# Refining a nanobody against a DUF3316 domain-containing protein

The binder, a nanobody, covers a largely helical surface on a DUF3316 domain-containing protein from an uncultured Psychromonas species. Acidic and hydrophobic side chains lie side by side there. All structures and binding effects described here come from computation, not measurement.

Target: MRMTTIKTALIASTMAILSTQAFASNTTTHQATRVVPTADMTSKAAAYDLAFDKLAILKTASPTELNNDLGRVAVNYPNSVELNDGAYITVAEKMNANGNTVYTGLVNVSVTFDMAD

Starting nanobody: QVQLVESGGGLVQAGGSLRLSCGASGTISSFNSMGWYRQASGKQRELVASIVNSGSTLYADSVKGRFTISRDNAKNTVYLQMNSLKPEDTAVYYCKASSWEGDYRYTYWGQGTQVTVSS

In silico complex, binder last:
Amino acid sequence: MRMTTIKTALIASTMAILSTQAFASNTTTHQATRVVPTADMTSKAAAYDLAFDKLAILKTASPTELNNDLGRVAVNYPNSVELNDGAYITVAEKMNANGNTVYTGLVNVSVTFDMAD
Amino acid sequence: QVQLVESGGGLVQAGGSLRLSCGASGTISSFNSMGWYRQASGKQRELVASIVNSGSTLYADSVKGRFTISRDNAKNTVYLQMNSLKPEDTAVYYCKASSWEGDYRYTYWGQGTQVTVSS
């Protein structure tokens, strides 16, 4: 990665200074999607309600809490994680091994985060 | 018409405990979910805890292990036991409940009760 870049003949005076100069962090912004499941519920209404509440938690989580909840999407810069607009909830209907219908709430989100170059 | 009324707020020293209650009145027979939100001055309202009618619960990370939500379905009442209180728990606490009519979800809010935790 080049320093960005041309700053610096100033730095003939500041090459030792560039050896002391503030480095700009070289990062790239990425996006990821994640699906966060709830516990299985016996009704669709309960699955939607629990998923809505899980989304509410994510919307006010700190960046590091959000990163942890979403499987550590950002390894180098966990504080860079931000929840994007447009989250939505779905419910998966399943039959469990006992033959009973259950419902899983699914919180569908996308996040923006930084990675080292 | 549904009304949610919170009680149990107040002033408490850090490390202390409070129990919030929220009762419902009106023409609705039961709620699918009930819960507690809080809003500190200058901050977004945030979910603290919720409980669905089957008993499954959800907690914000900041309160796990310290707060316990429970409900009495027969009374349409939800409780929040708050232990090991910290100054950062200071907020107005709002009761929330939801019901479903067919595919439509209706949300009801209480008026709020102040919780103040002094250091």

Residues are numbered sequentially along each chain, not by an antibody scheme. Initially, the binder's CDR3 loop meets the target around D49, CDR2 lies over target L50 to I57, and the framework reaches target T60 and E65. Each round makes one replacement in the current lead, the best design so far.

## Round 1: R105I

The R105I replacement is predicted to compromise affinity severely. In CDR3, R105 forms a salt bridge with target D49 and rests against F52. Isoleucine instead contacts target A45, Y48 and D49. Binder K96 takes up a salt bridge with D49, but the rearrangement apparently cannot compensate for the arginine.

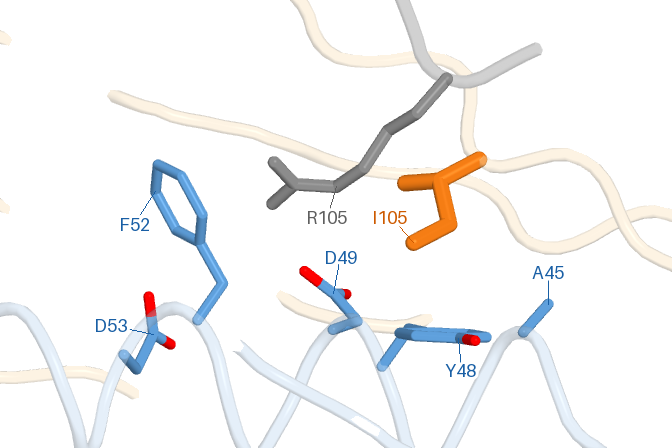
R105I, with the old side chain in gray, the new one in orange, and target A45, Y48, D49, F52 and D53 in blue. Here and below, any dashes link polar atoms that lie close in one sampled model; the text counts only contacts that most of the models share.

## Round 2: S33W

Carrying S33W, the binder is expected to be far weaker than the current lead. This CDR1 serine sits against target D49, where a bulky indole may not fit. No reliable complex emerges to confirm that explanation.

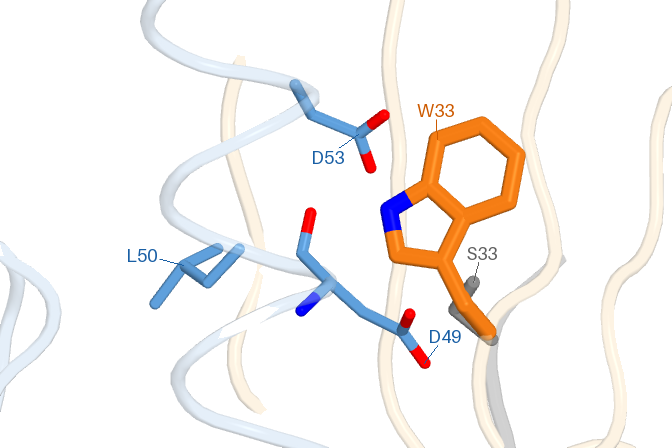
S33W overlaid on the earlier pose, near target D49, L50 and D53.

## Round 3: R105Y

R105Y greatly loosens the predicted hold on the target. Tyrosine might stack with target F52, but it lacks the charge to pair with D49, and the variant finds no dependable binding position.

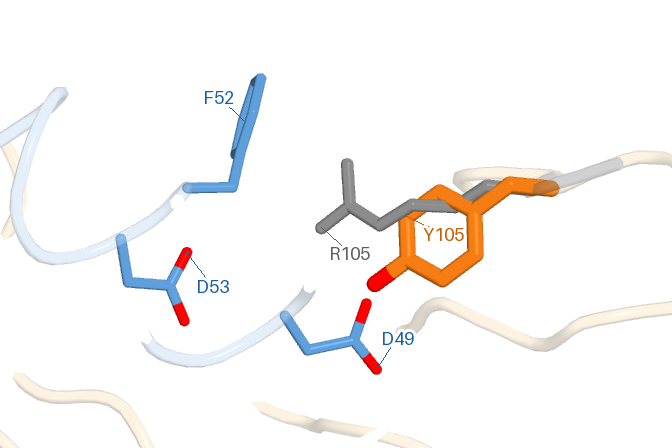
R105Y overlaid on the earlier pose, beside target D49, F52 and D53.

## Round 4: R105F

With R105F, the modelled binder holds much less tightly, and its placement is again uncertain. Three uncharged substitutes have now fared badly, suggesting that hydrophobic bulk cannot replace the salt bridge to target D49.

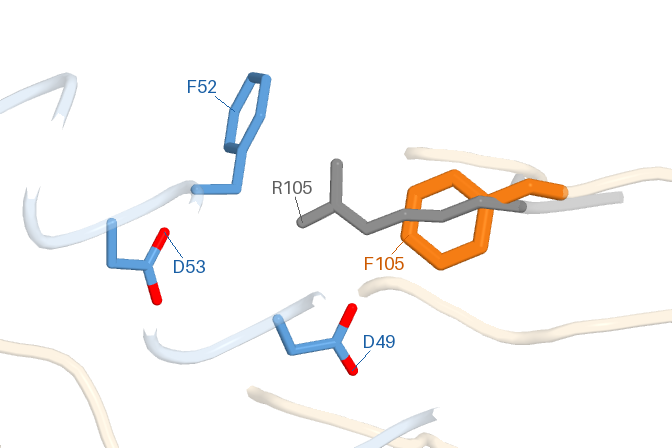
R105F superimposed on the earlier pose, with target D49, F52 and D53.

## Round 5: Y59D

The Y59D variant is predicted to bind about as strongly as the current lead. Both tyrosine and aspartate at this CDR2 position only graze target I57, which probably explains the tolerance. The starting design remains the lead.

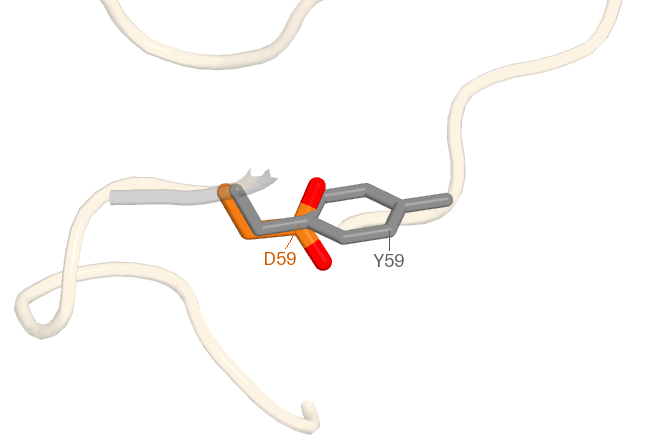
Y59D, with no target residue near enough to be drawn.

## Round 6: W100L

When W100L is introduced, computed binding declines sharply. In CDR3, W100 lies against target A45, Y48 and D49 and hydrogen-bonds to D49. Leucine has neither the broad ring nor a side-chain hydrogen-bond donor, though without a trustworthy pose the cause is uncertain.

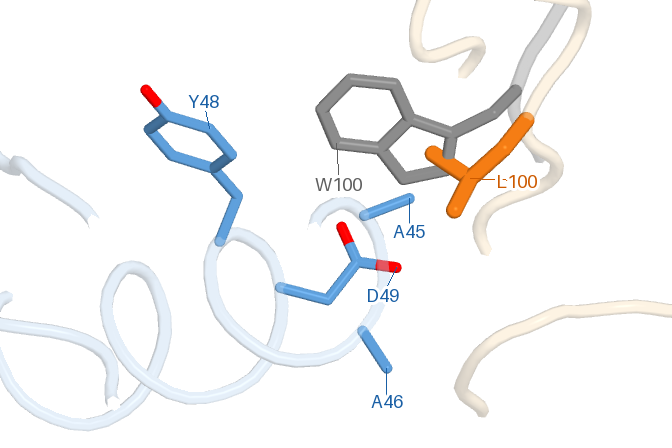
W100L beside target A45, A46, Y48 and D49.

## Round 7: S56I

S56I boosts predicted affinity. The CDR2 serine only brushes target M41, in a loop preceding the helix, whereas isoleucine packs against it. A branched hydrocarbon suits methionine's nonpolar side chain, a plausible source of the gain.

Binder Y37 also gains a hydrogen bond to target D53 and contact with A56, while binder V52 meets target A46. This variant becomes the current lead.

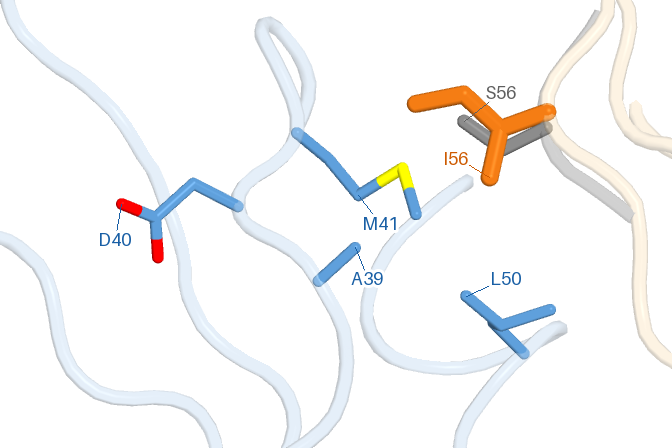
S56I among target A39, D40, M41 and L50.

## Round 8: L58W

Carrying L58W, the binder is predicted to be much weaker. In CDR2, L58 nestles among target L50, D53, K54 and I57. Tryptophan probably overfills a site that leucine already fits, although the resulting complex is too uncertain to interpret.

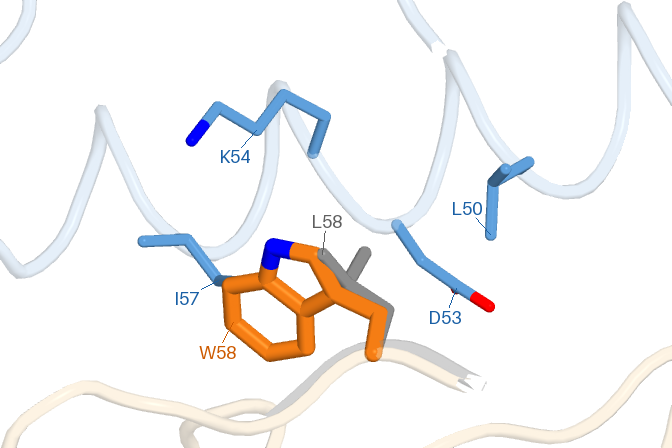
L58W overlaid on the earlier pose, among target L50, D53, K54 and I57.

## Round 9: S33D

S33D makes the computed grip far looser and yields no reliable pose. In the current lead, S33 touches and hydrogen-bonds to target D49, which aspartate would be expected to repel. Together with S33W, this suggests a site suited to a small, neutral residue.

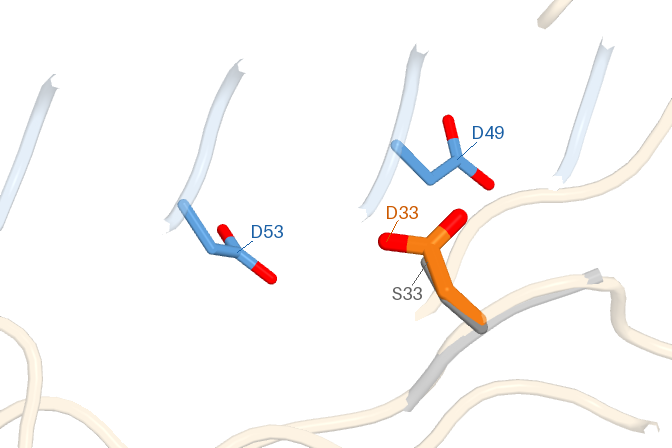
S33D superimposed on the earlier pose, near target D49 and D53.

## Round 10: W100V

With W100V, the binder appears in the model to hold less tightly. Valine keeps contact with target A45 but loses Y48 and D49, including the hydrogen bond, probably because it is too short. The contacts do not explain why it suffers less than leucine.

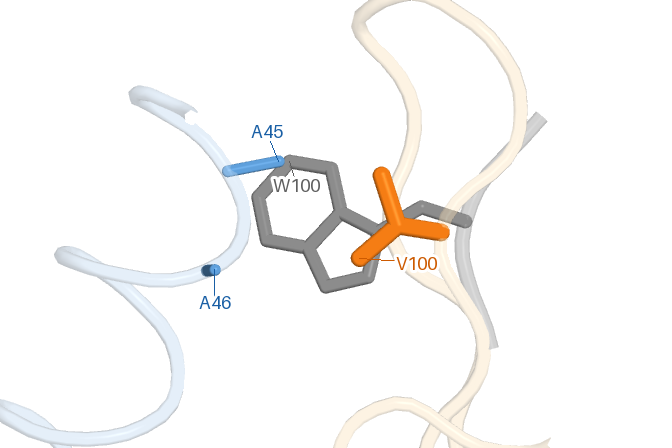
W100V near target A45 and A46, with the old binder laid onto the new pose.

## Round 11: S98T

The S98T variant is expected to bind about as strongly as the current lead. Threonine retains a hydroxyl and preserves this CDR3 position's hydrogen bond to target D49. Elsewhere, binder S33 and Y37 lose hydrogen bonds while I56 gains contact with target L50, with little net effect. Serine stays.

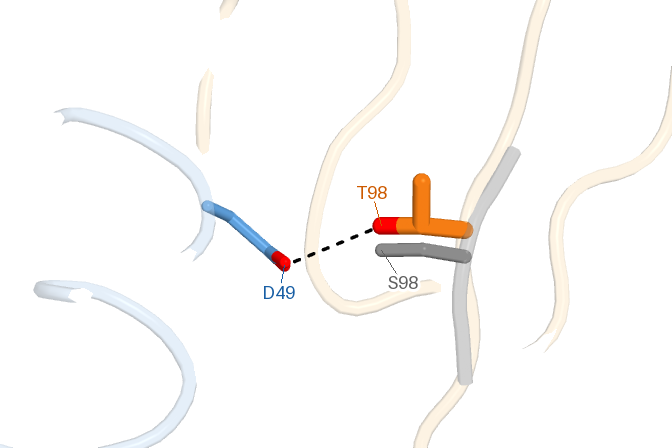
S98T next to target D49.

## Round 12: V52Y

When V52Y is introduced, predicted binding declines. The CDR2 valine touches target A46, whereas tyrosine contacts M41, D49 and L50 and hydrogen-bonds to D53. However, binder S33 loses its hold on target D49, and binder S50 no longer packs against D53. The ring seems to gain its contacts by displacing its neighbours.

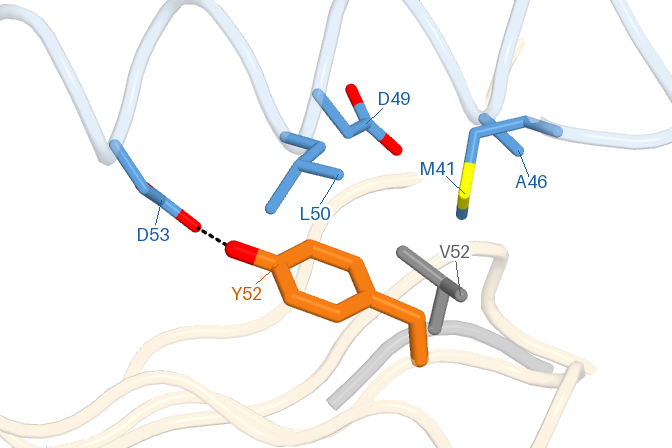
V52Y among target M41, A46, D49, L50 and D53.

## Round 13: S54E

S54E raises predicted affinity. The CDR2 serine makes no persistent contact, but the longer glutamate reaches target M41, T42 and A46 and hydrogen-bonds to T42, including its backbone. This loop offers donors for a carboxylate, which probably explains why an acid suits it.

Binder V52 now also touches target D49 and L50, while S33 and Y37 lose their hydrogen bonds to the target. The design carrying S56I and S54E becomes the current lead.

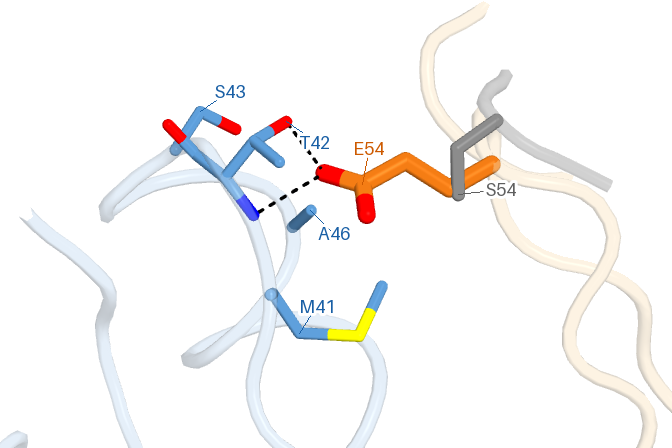
S54E beside target M41, T42, S43 and A46.

## Round 14: W100F

Carrying W100F, the binder is computed to be weaker than the current lead. Phenylalanine touches only target A45, giving up Y48 and D49. Aromatic character alone thus seems insufficient: all three substitutes lack the indole's reach and its NH donor.

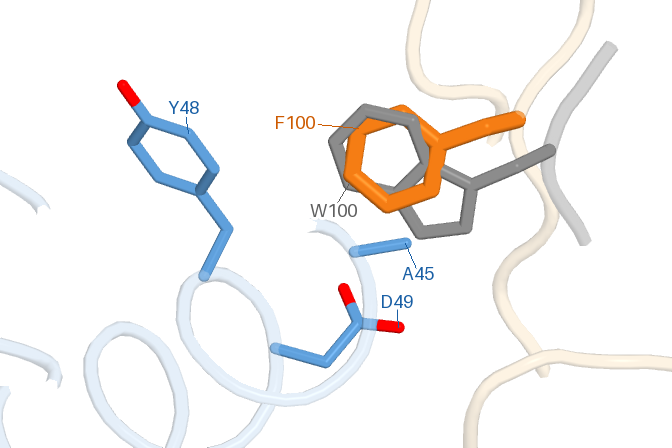
W100F with target A45, Y48 and D49.

## Round 15: R105E

R105E loosens the predicted hold substantially. The salt bridge to target D49 gives way to two negative charges in close proximity, and contact with F52 disappears. Every substitute tried here removes the positive charge, pointing to that charge as the requirement.

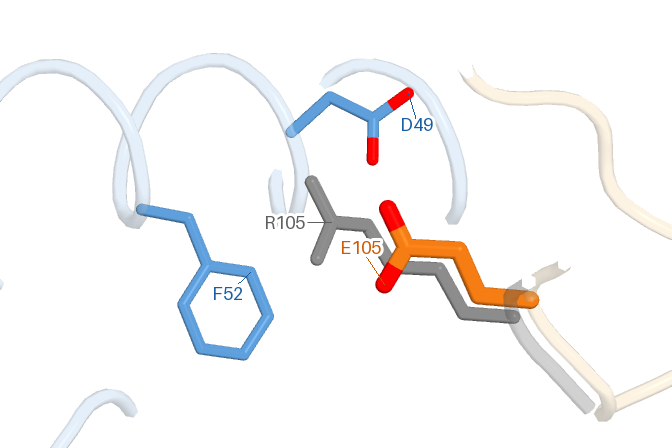
R105E near target D49 and F52.

## Round 16: S98A

With S98A, the modelled binder holds about as tightly as before. In the current lead, S98 only skims target D49, and alanine makes no lasting contact. The hydroxyl therefore seems dispensable, but removing it brings no advantage and the lead is unchanged.

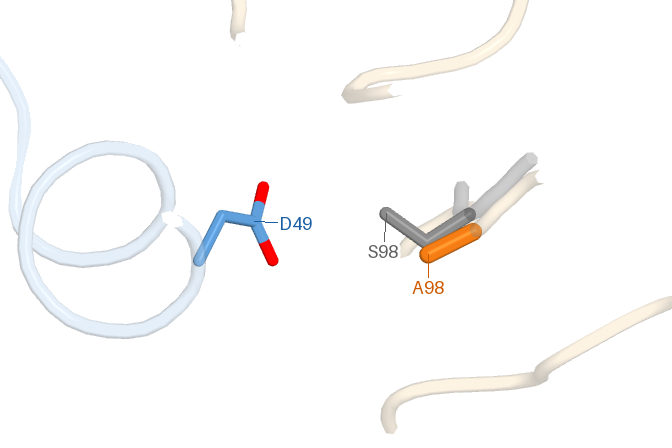
S98A near target D49.

## Round 17: K96R

The K96R variant is predicted to match the current lead. At the base of CDR3, lysine forms a salt bridge with target D53, and arginine does the same. Either positive side chain appears adequate, and lysine is retained.

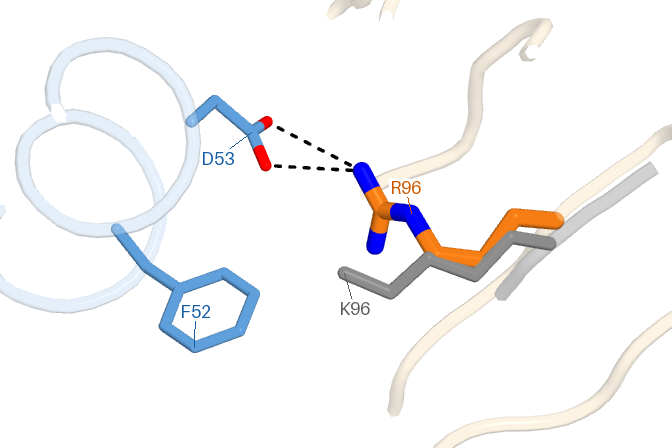
K96R beside target F52 and D53.

## Round 18: V52S

When V52S is introduced, predicted binding improves. Valine presses against target D49 and L50, whereas serine only grazes M41, and binder S33 gains a hydrogen bond to target D53. Read alongside V52Y, this suggests that a smaller, polar residue relieves crowding beside the target's aspartates. The replacement is kept.

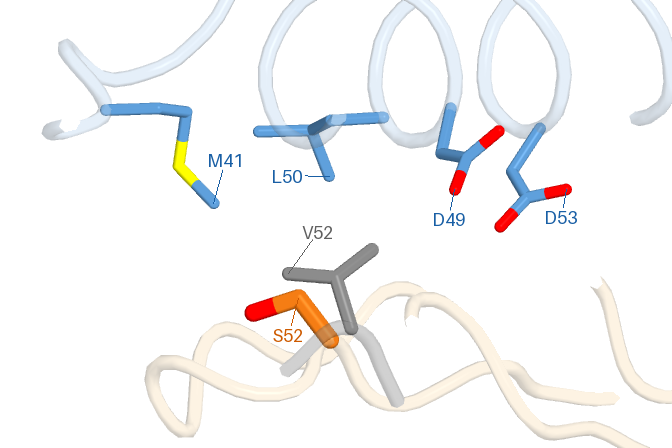
V52S with target M41, D49, L50 and D53.

## The final design

The best design combines S56I, S54E and V52S, all in CDR2. Its interface is modelled with confidence, and it is predicted to bind far better than the starting nanobody.

Final nanobody: QVQLVESGGGLVQAGGSLRLSCGASGTISSFNSMGWYRQASGKQRELVASISNEGITLYADSVKGRFTISRDNAKNTVYLQMNSLKPEDTAVYYCKASSWEGDYRYTYWGQGTQVTVSS

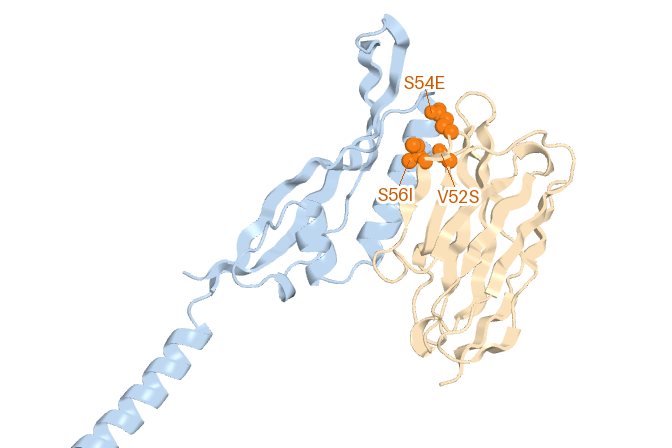
The whole final complex, with the target in pale blue, the binder in pale orange, and side chains that differ from the start as orange spheres.

## What the predictions favor

The interface centres on target D49 and D53, and the predictions favor meeting them with positive charges and hydrogen-bond donors. Binder R105 pairs with D49 while resting on F52, and W100 hydrogen-bonds to D49 while covering A45 and Y48. No substitute tried matches either residue. Binder S33 and S50 hydrogen-bond to D53, and position 96 accepts lysine or arginine.

Nonpolar target patches suit aliphatic side chains: binder I56 against M41 and L50, and binder L58 between L50 and I57. The target loop at T42 favors a long hydrogen-bond acceptor, supplied by binder E54, while binder position 52 does best with a small serine. Positions 59 and 98 tolerate the replacements tried. The framework contacts are untested, including binder D61, which lies near the like charges of target E65 and D69.

The predictions argue against large aromatic rings at binder positions 33, 52 and 58, acids at 33 and 105, and any loss of the charge at 105 or the indole at 100.